# Side-chain replacements in a nanobody against an EfeO-type cupredoxin-like protein

The starting design is a 119-residue nanobody modelled against a bacterial EfeO-type cupredoxin-like domain-containing protein. All structures and binding outcomes here are computed predictions, not measurements.

Target sequence: MFKLLVPLLFIALQAHAADNEIQLVIRDHRFSPAEVRVPAGQKIKLQIHNQDATPEEFESHELNREKVIPGGAKATIYIGPLKAGRYPFFGEFNEKTARGVVIAE

Starting nanobody: QWQLVESGGGLVQAGGSLRLSCTASGFTFSEVYFGWYRQTAGNEREWVAFIWKDGEADYADSVKGRFTISRDNAKNTVYLQMNSLKPEDTAVYYCAALEIPNKKFREYWGQGTPVTVSS

Modelled complex:
Amino acid sequence: MFKLLVPLLFIALQAHAADNEIQLVIRDHRFSPAEVRVPAGQKIKLQIHNQDATPEEFESHELNREKVIPGGAKATIYIGPLKAGRYPFFGEFNEKTARGVVIAE
Amino acid sequence: QWQLVESGGGLVQAGGSLRLSCTASGFTFSEVYFGWYRQTAGNEREWVAFIWKDGEADYADSVKGRFTISRDNAKNTVYLQMNSLKPEDTAVYYCAALEIPNKKFREYWGQGTPVTVSS
């Protein structure tokens, strides 16, 4: 009697979705983490959760991105593929505190 | 003068559907961000969904897959289609508009439309 054993194939996409997905939080008018390290040459998904009650923004001239994130909201922003380098970003409504940098390496 | 008018709330059985509408006037509709928040007695207002100017939408985890936000620019209206409603969805639902002039923001709120989901 022949038994067909179907090998258990691990679908690595679910386990590897976090590799190209970066979580950012806005709280107390600050980005966390403020330094975001990403692999150069890859498309990266930024998931940004604004935990403040007031709106904020993810803005970067170097990344050519500008997106408003209302209070309590989550937003998705795609960046890259990037050449190796530093890509500053800021929140327009709280520029003194809401700052960060994407470091592609 | 701006105005946000919500409609479509009411009483519905669990598992049912409702469609909320928010008609906006006094705004340049294409320049405004819209969303829905909800509030239960004794709790802070909770974000539900937003639709950005480019038509992309994001949702709170608690409603993802059940709720859909959309906009009709010709009618100056934002919709919240609520499917597979649960008793936990019982709240007053508020339309919100966000205007961003010159590095400032202005938030506008509708009066709210109550939604009750009976078990």

Numbering runs sequentially along each chain, without an antibody scheme. The nanobody sits over the target's stretch from Lys67 to Ala75, two strands and the loop between them. Tyr33 of its first binding loop, CDR1, meets this stretch, as do Phe50, Trp52, Glu56 and Asp58 of CDR2 and the framework residues Tyr37, Trp47 and Asp61. CDR3 extends the interface to the target loops bearing Pro55 and Phe93.

## Trp52→Met

What does Trp52→Met do in CDR2?

Predicted affinity decreases sharply. The tryptophan rests against the target's Lys67, Pro70 and Ala75 and hydrogen-bonds to its Val68 backbone, whereas the methionine variant cannot be placed reliably. A flexible thioether probably cannot stand in for a flat ring bearing a hydrogen-bond donor.

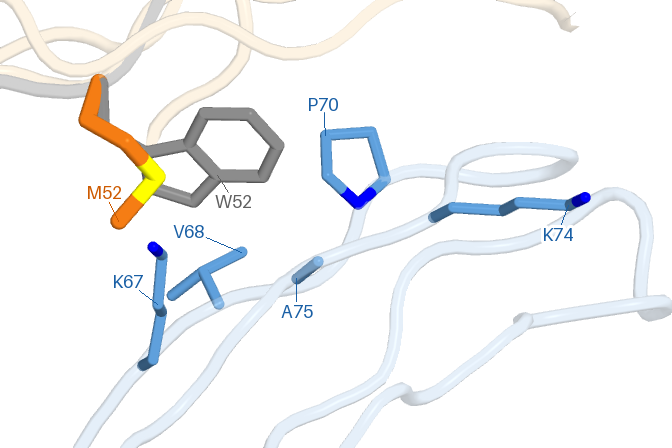
Trp52→Met laid onto the earlier pose, with the old side chain gray, the new one orange, and target Lys67, Val68, Pro70, Lys74 and Ala75 blue. Throughout, dashed lines are the polar contacts of just the one model drawn; only those that persist from model to model count as bonds in the text.

## Ile100→Leu

How does Ile100→Leu fare in CDR3?

It ranks worse than the starting design. Isoleucine touches target Val68 and Phe93, while leucine keeps only Val68. Binder Leu98 also loses target Pro55, and binder Phe105 loses target Thr54. Moving the side chain's branch seems to loosen CDR3, outweighing new contacts from binder Asp58 to target Ala75 and Thr76.

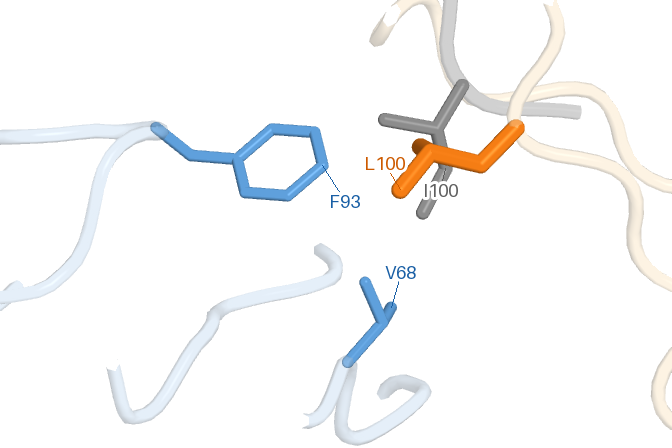
Ile100→Leu beside target Val68 and Phe93.

## Leu98→Ala

What follows from Leu98→Ala, also in CDR3?

The variant comes out far behind in the prediction. Leucine lies against the target's Pro55 and Pro70, and with alanine no dependable pose emerges. A methyl group is probably too short to reach these nonpolar rings.

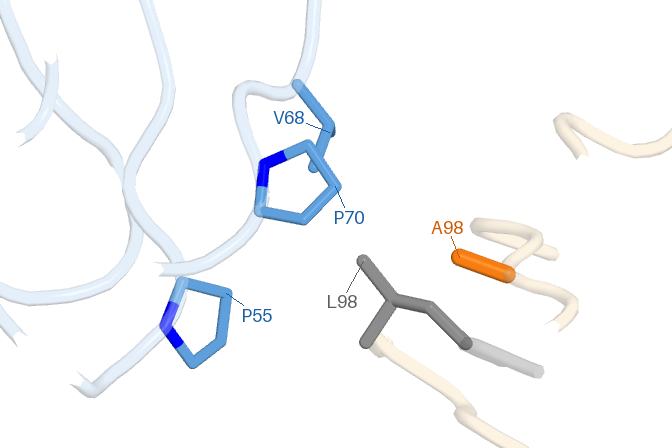
Leu98→Ala with target Pro55, Val68 and Pro70.

## Phe105→Met

Where does Phe105→Met rank?

It ranks worse. This CDR3 ring covers target Thr54, Pro55 and Phe93, and methionine leaves the binding mode uncertain. Both side chains are hydrophobic, which suggests that the ring's shape matters.

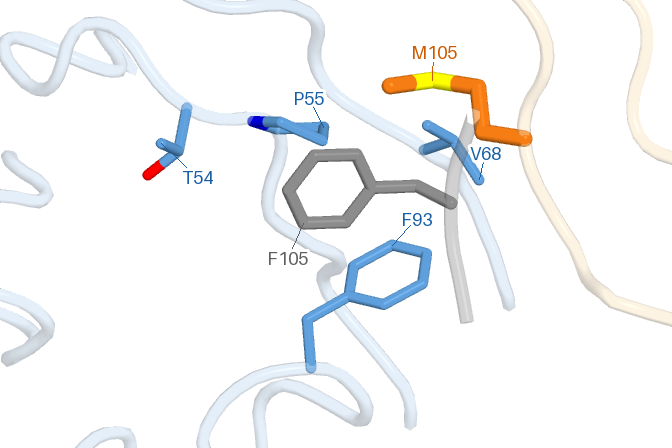
Phe105→Met near target Thr54, Pro55, Val68 and Phe93.

## Asp58→Gln

How does the design respond to Asp58→Gln in CDR2?

There is a large decrease in predicted affinity. Aspartate lies against target Lys74. The longer, neutral glutamine yields no trustworthy complex, so there are no new contacts to explain the drop.

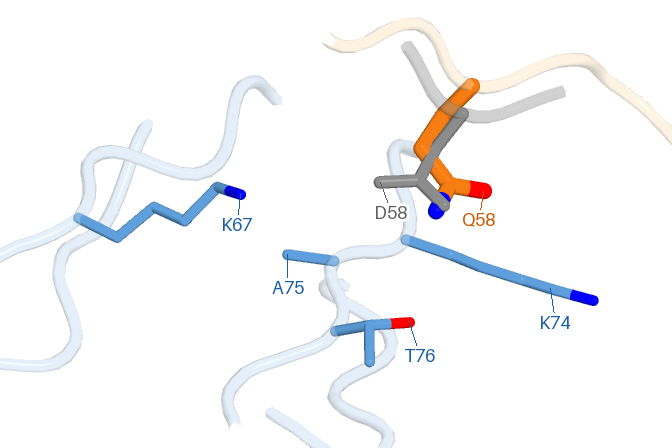
Asp58→Gln alongside target Lys67, Lys74, Ala75 and Thr76.

## Lys103→Arg

What is the effect of Lys103→Arg in CDR3?

The ranking is essentially unchanged, and the starting design remains the running best. Arginine keeps lysine's contact with target Glu92 but loses the salt bridge to target Glu95. That ion pair apparently contributes little.

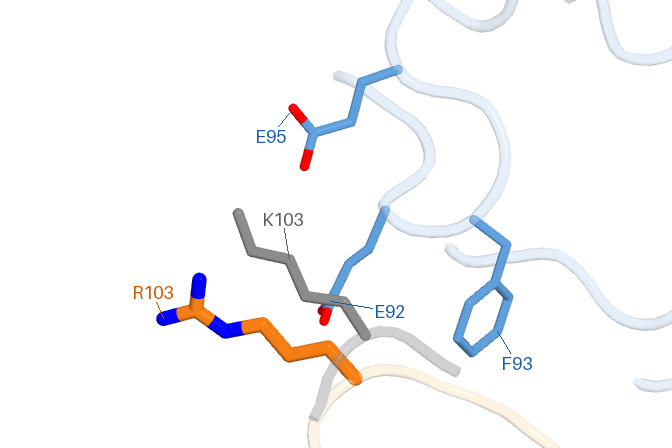
Lys103→Arg with target Glu92, Phe93 and Glu95.

## Glu107→Val

How does Glu107→Val, further along CDR3, compare?

Predicted affinity increases, and this variant becomes the running best. Glutamate only grazes target Ala53 and Pro55, whereas valine settles against that proline. A compact hydrocarbon plausibly suits this nonpolar spot better than a carboxylate, even though binder Trp52 loses touch with target Pro70.

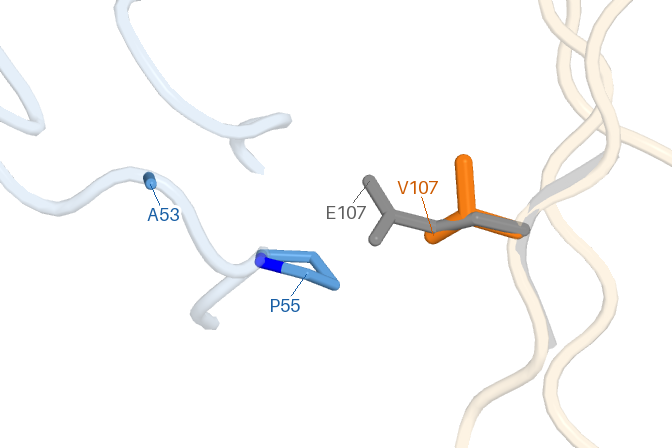
Glu107→Val beside target Ala53 and Pro55.

## Phe105→Met with Val107

What does Phe105→Met do with Val107 in the binder?

It falls far behind the running best in the prediction. The ring that meets target Thr54, Pro55 and Phe93 is gone, and again the nanobody has no clear placement. The nearby valine does not appear to compensate.

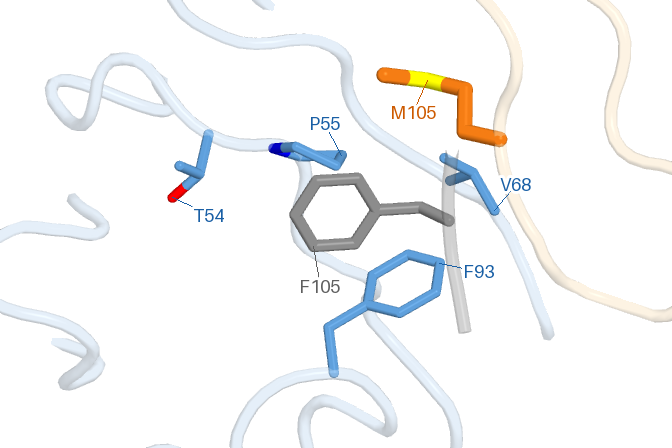
Phe105→Met in the Val107 design, with target Thr54, Pro55, Val68 and Phe93.

## Val107→Trp

What happens when Val107→Trp enlarges this side chain?

The variant ranks worse, so valine stays. Tryptophan contacts target Pro70 instead of Pro55, and binder Trp52 and Leu98 also gain contact with that same Pro70. A small side chain fitted to target Pro55 seems worth more than this extra packing.

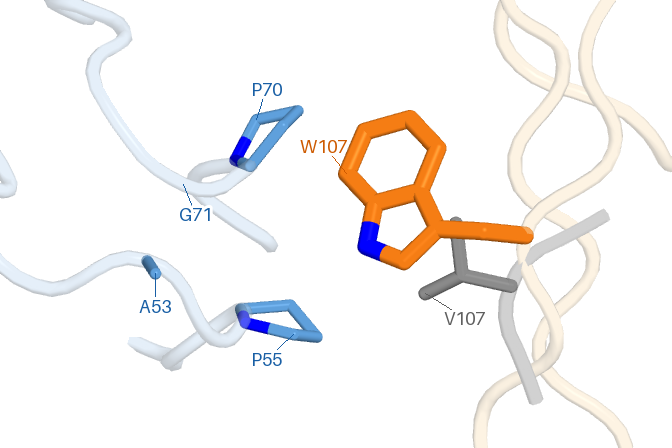
Val107→Trp among target Ala53, Pro55, Pro70 and Gly71.

## Asp58→Gln with Val107

How does Asp58→Gln fare in the Val107 design?

Predicted affinity again decreases steeply. Here aspartate forms a salt bridge with the target's Lys67, touches its Lys74 and Ala75, and hydrogen-bonds to the backbone and side chain of its Thr76. Glutamine gives no convincing pose. It may fit this site poorly, but the contacts do not establish why.

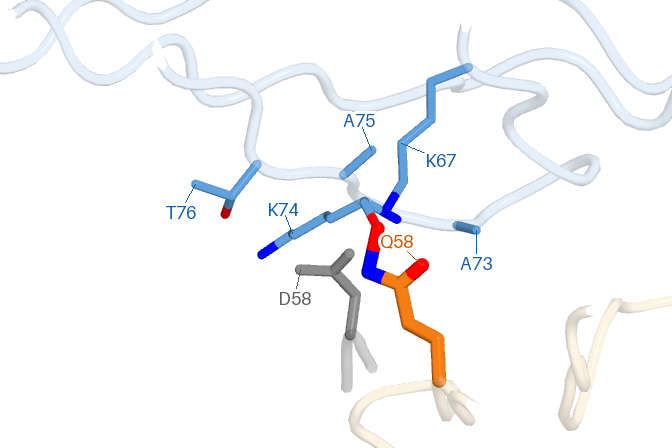
Asp58→Gln with target Lys67, Ala73, Lys74, Ala75 and Thr76.

## Phe50→Leu

Where does Phe50→Leu in CDR2 leave the design?

It comes out about level in the prediction and is not carried forward. Leucine keeps the ring's contact with target Pro70. Binder Glu56 and Asp58 lose their salt bridges to target Lys67, but binder Tyr33 and Leu98 gain contact with the proline, and the tyrosine trades packing against target Val68 for a hydrogen bond to its backbone. These shifts may roughly cancel.

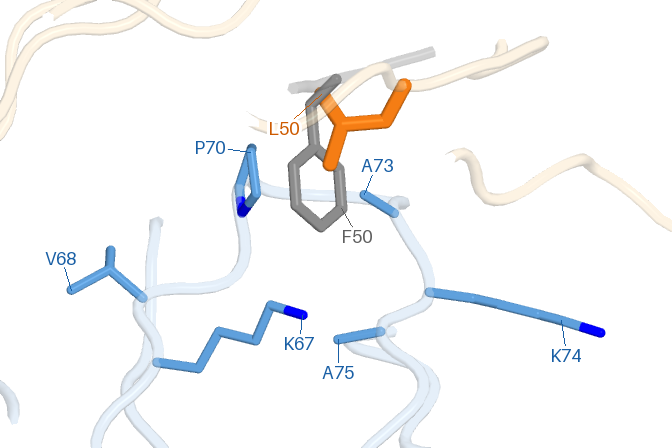
Phe50→Leu facing target Pro70, with target Lys67, Val68 and Ala73 to Ala75.

## Phe50→Met

And what about Phe50→Met?

This one ranks worse. Methionine also reaches target Pro70, and the same salt bridges disappear, but binder Tyr33 now leaves target Val68 with no hydrogen bond in return. New contacts from binder Leu98 to target Pro70 and from binder Phe105 to target Val68 apparently do not cover the loss.

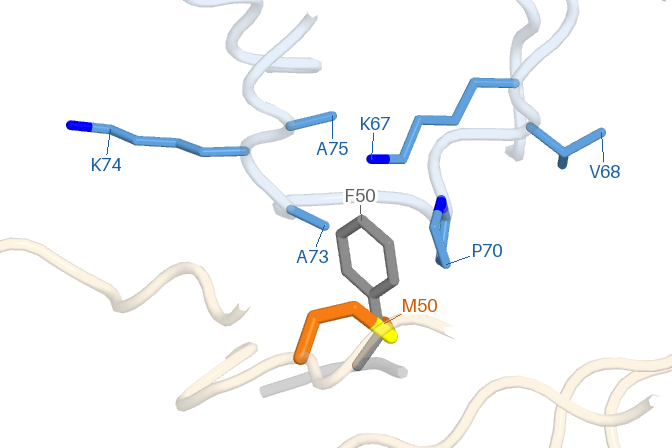
Phe50→Met with target Lys67, Val68, Pro70 and Ala73 to Ala75.

## Tyr33→Phe

What comes of Tyr33→Phe in CDR1?

Predicted affinity decreases greatly. Tyrosine leans on target Val68, and without its hydroxyl the complex cannot be modelled with confidence. A polar tip may matter here, but it makes no hydrogen bond to the target in the running best, so the size of the effect is unexplained.

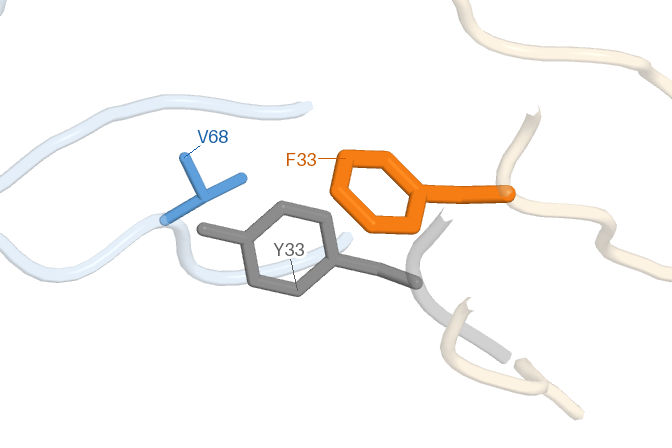
Tyr33→Phe beside target Val68.

## Lys104→Val

How does Lys104→Val in CDR3 rank?

It ranks far worse. Lysine merely brushes target Phe93, yet the valine variant has no well-defined pose. Direct contacts do not account for this; perhaps a β-branched residue alters the loop next to binder Phe105.

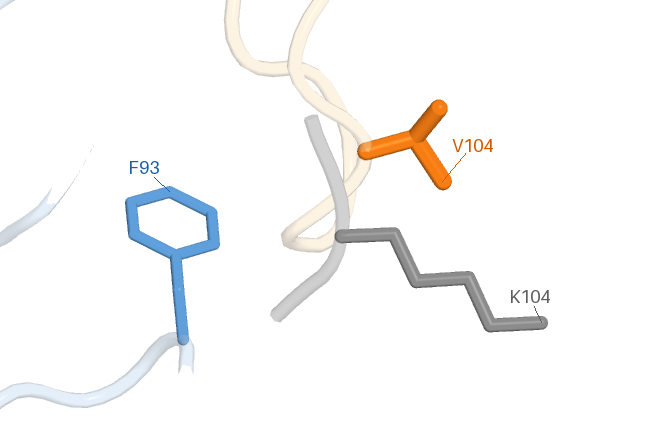
Lys104→Val near target Phe93.

## Asp58→Leu

What does Asp58→Leu do?

It comes out ahead in the prediction and joins Val107 in the running best. Leucine gives up the salt bridge to target Lys67, the hydrogen bonds to target Thr76 and the contact with target Lys74, keeping only target Ala75. Polar groups pay a price for shedding water, so a simple hydrophobic contact may be the better bargain. Lost charge alone is therefore unlikely to explain the glutamine results.

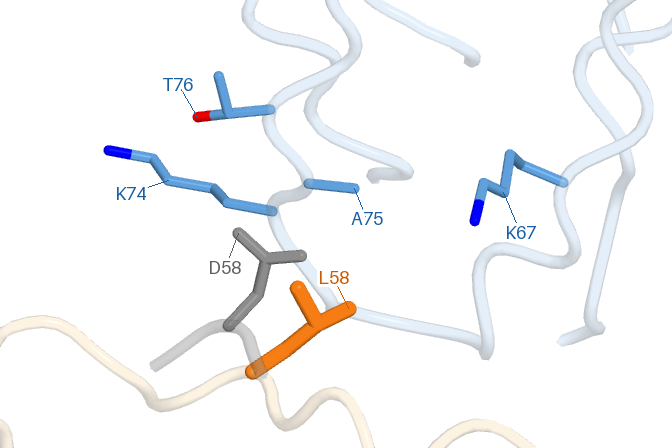
Asp58→Leu alongside target Lys67, Lys74, Ala75 and Thr76.

## Phe50→Leu with Leu58

How does Phe50→Leu fare once the binder carries Leu58?

This time it ranks far worse, and phenylalanine stays. Contact with target Pro70 persists, but binder Tyr37 loses its hydrogen bond to the target's Gly71 backbone, binder Trp47 shifts from target Gly72 to Pro70, and binder Leu98 leaves target Pro55. Binder Trp52 gains target Ile77 and binder Lys103 pairs with target Glu95, seemingly to little benefit. Tolerance for leucine at binder position 50 appears to depend on position 58.

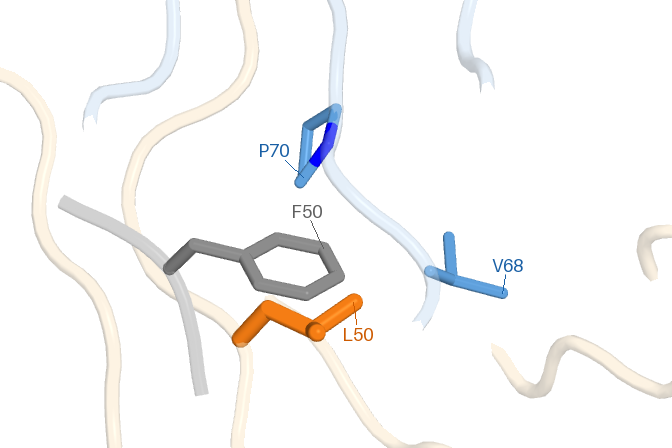
Phe50→Leu in the Leu58 design, with target Val68 and Pro70.

## Ile100→Pro

What is the result of Ile100→Pro?

A large decrease in predicted affinity follows. Isoleucine spans target Val68 and Phe93, while proline leaves the docking unresolved. Its ring has less reach and restricts the backbone, either of which could upset CDR3.

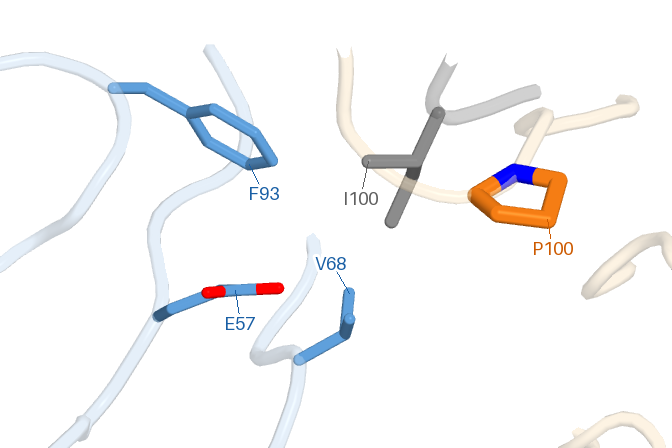
Ile100→Pro laid onto the earlier pose, with target Glu57, Val68 and Phe93.

## Trp52→Tyr

How does Trp52→Tyr compare?

It ranks far better and becomes the running best. Tyrosine preserves the contact with target Lys67 and the hydrogen bond to the target's Val68 backbone, and it now packs against that valine instead of target Ala75. Unlike methionine, it offers both a ring and a donor, and it may fit the strand more closely than the bulkier tryptophan.

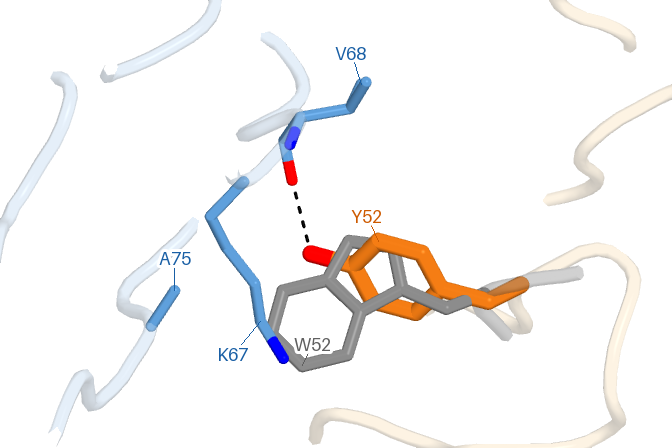
Trp52→Tyr with target Lys67, Val68 and Ala75.

## Tyr33→Asp

What does Tyr33→Asp do to this design?

Predicted affinity decreases, so tyrosine stays. Aspartate loses target Val68 and finds no lasting partner, although binder Trp47 gains contact with target Lys74. Together with the phenylalanine result, this suggests that neither polarity nor a ring is enough alone.

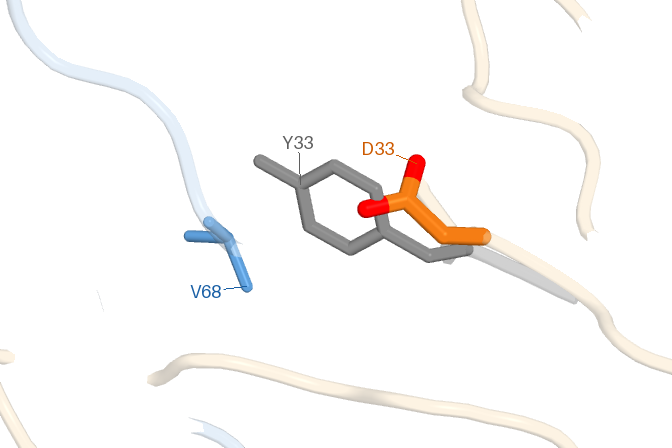
Tyr33→Asp beside target Val68.

## Trp52→Tyr/Asp58→Leu/Glu107→Val

Which design ranks best overall?

The nanobody carrying Trp52→Tyr/Asp58→Leu/Glu107→Val comes out far ahead of the start in the prediction, with a confidently modelled interface.

Its sequence: QWQLVESGGGLVQAGGSLRLSCTASGFTFSEVYFGWYRQTAGNEREWVAFIYKDGEALYADSVKGRFTISRDNAKNTVYLQMNSLKPEDTAVYYCAALEIPNKKFRVYWGQGTPVTVSS

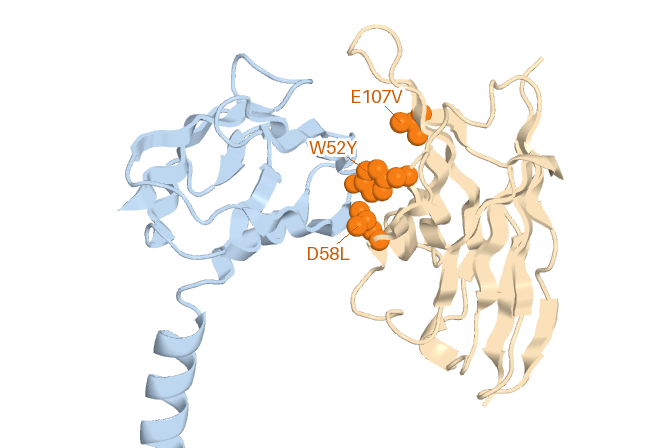
The whole final complex, with the target pale blue, the binder pale orange, and the side chains from Trp52→Tyr/Asp58→Leu/Glu107→Val as orange spheres.

What does this target want from a binder?

The predictions favor closely fitted hydrophobic side chains, supported by hydrogen bonds to the target's backbone. Around target Val68, they favor tyrosine at binder position 33 and a ring with a donor at 52, preferably tyrosine. Binder position 50 is most dependable as phenylalanine against target Pro70, and position 58 does best as leucine against target Ala75.

In CDR3, they favor Leu98 and a compact Val107 against target Pro55, a β-branched Ile100 across target Val68 and Phe93, and an aromatic Phe105 over target Thr54, Pro55 and Phe93. Binder position 103 accepts lysine or arginine. The binder's Tyr37 and Trp47 meet the target from Gly71 to Ala73, and binder Glu56 and Asp61 pair with target Lys67 and Lys74, though no variant tests these positions.

The predictions disfavor methionine in place of the aromatics at binder positions 50, 52 and 105, along with phenylalanine or aspartate at 33, glutamine at 58, alanine at 98, leucine or proline at 100, valine at 104 and tryptophan at 107. Overall, they favor fit over added contacts, with each side chain judged in the company of its neighbors.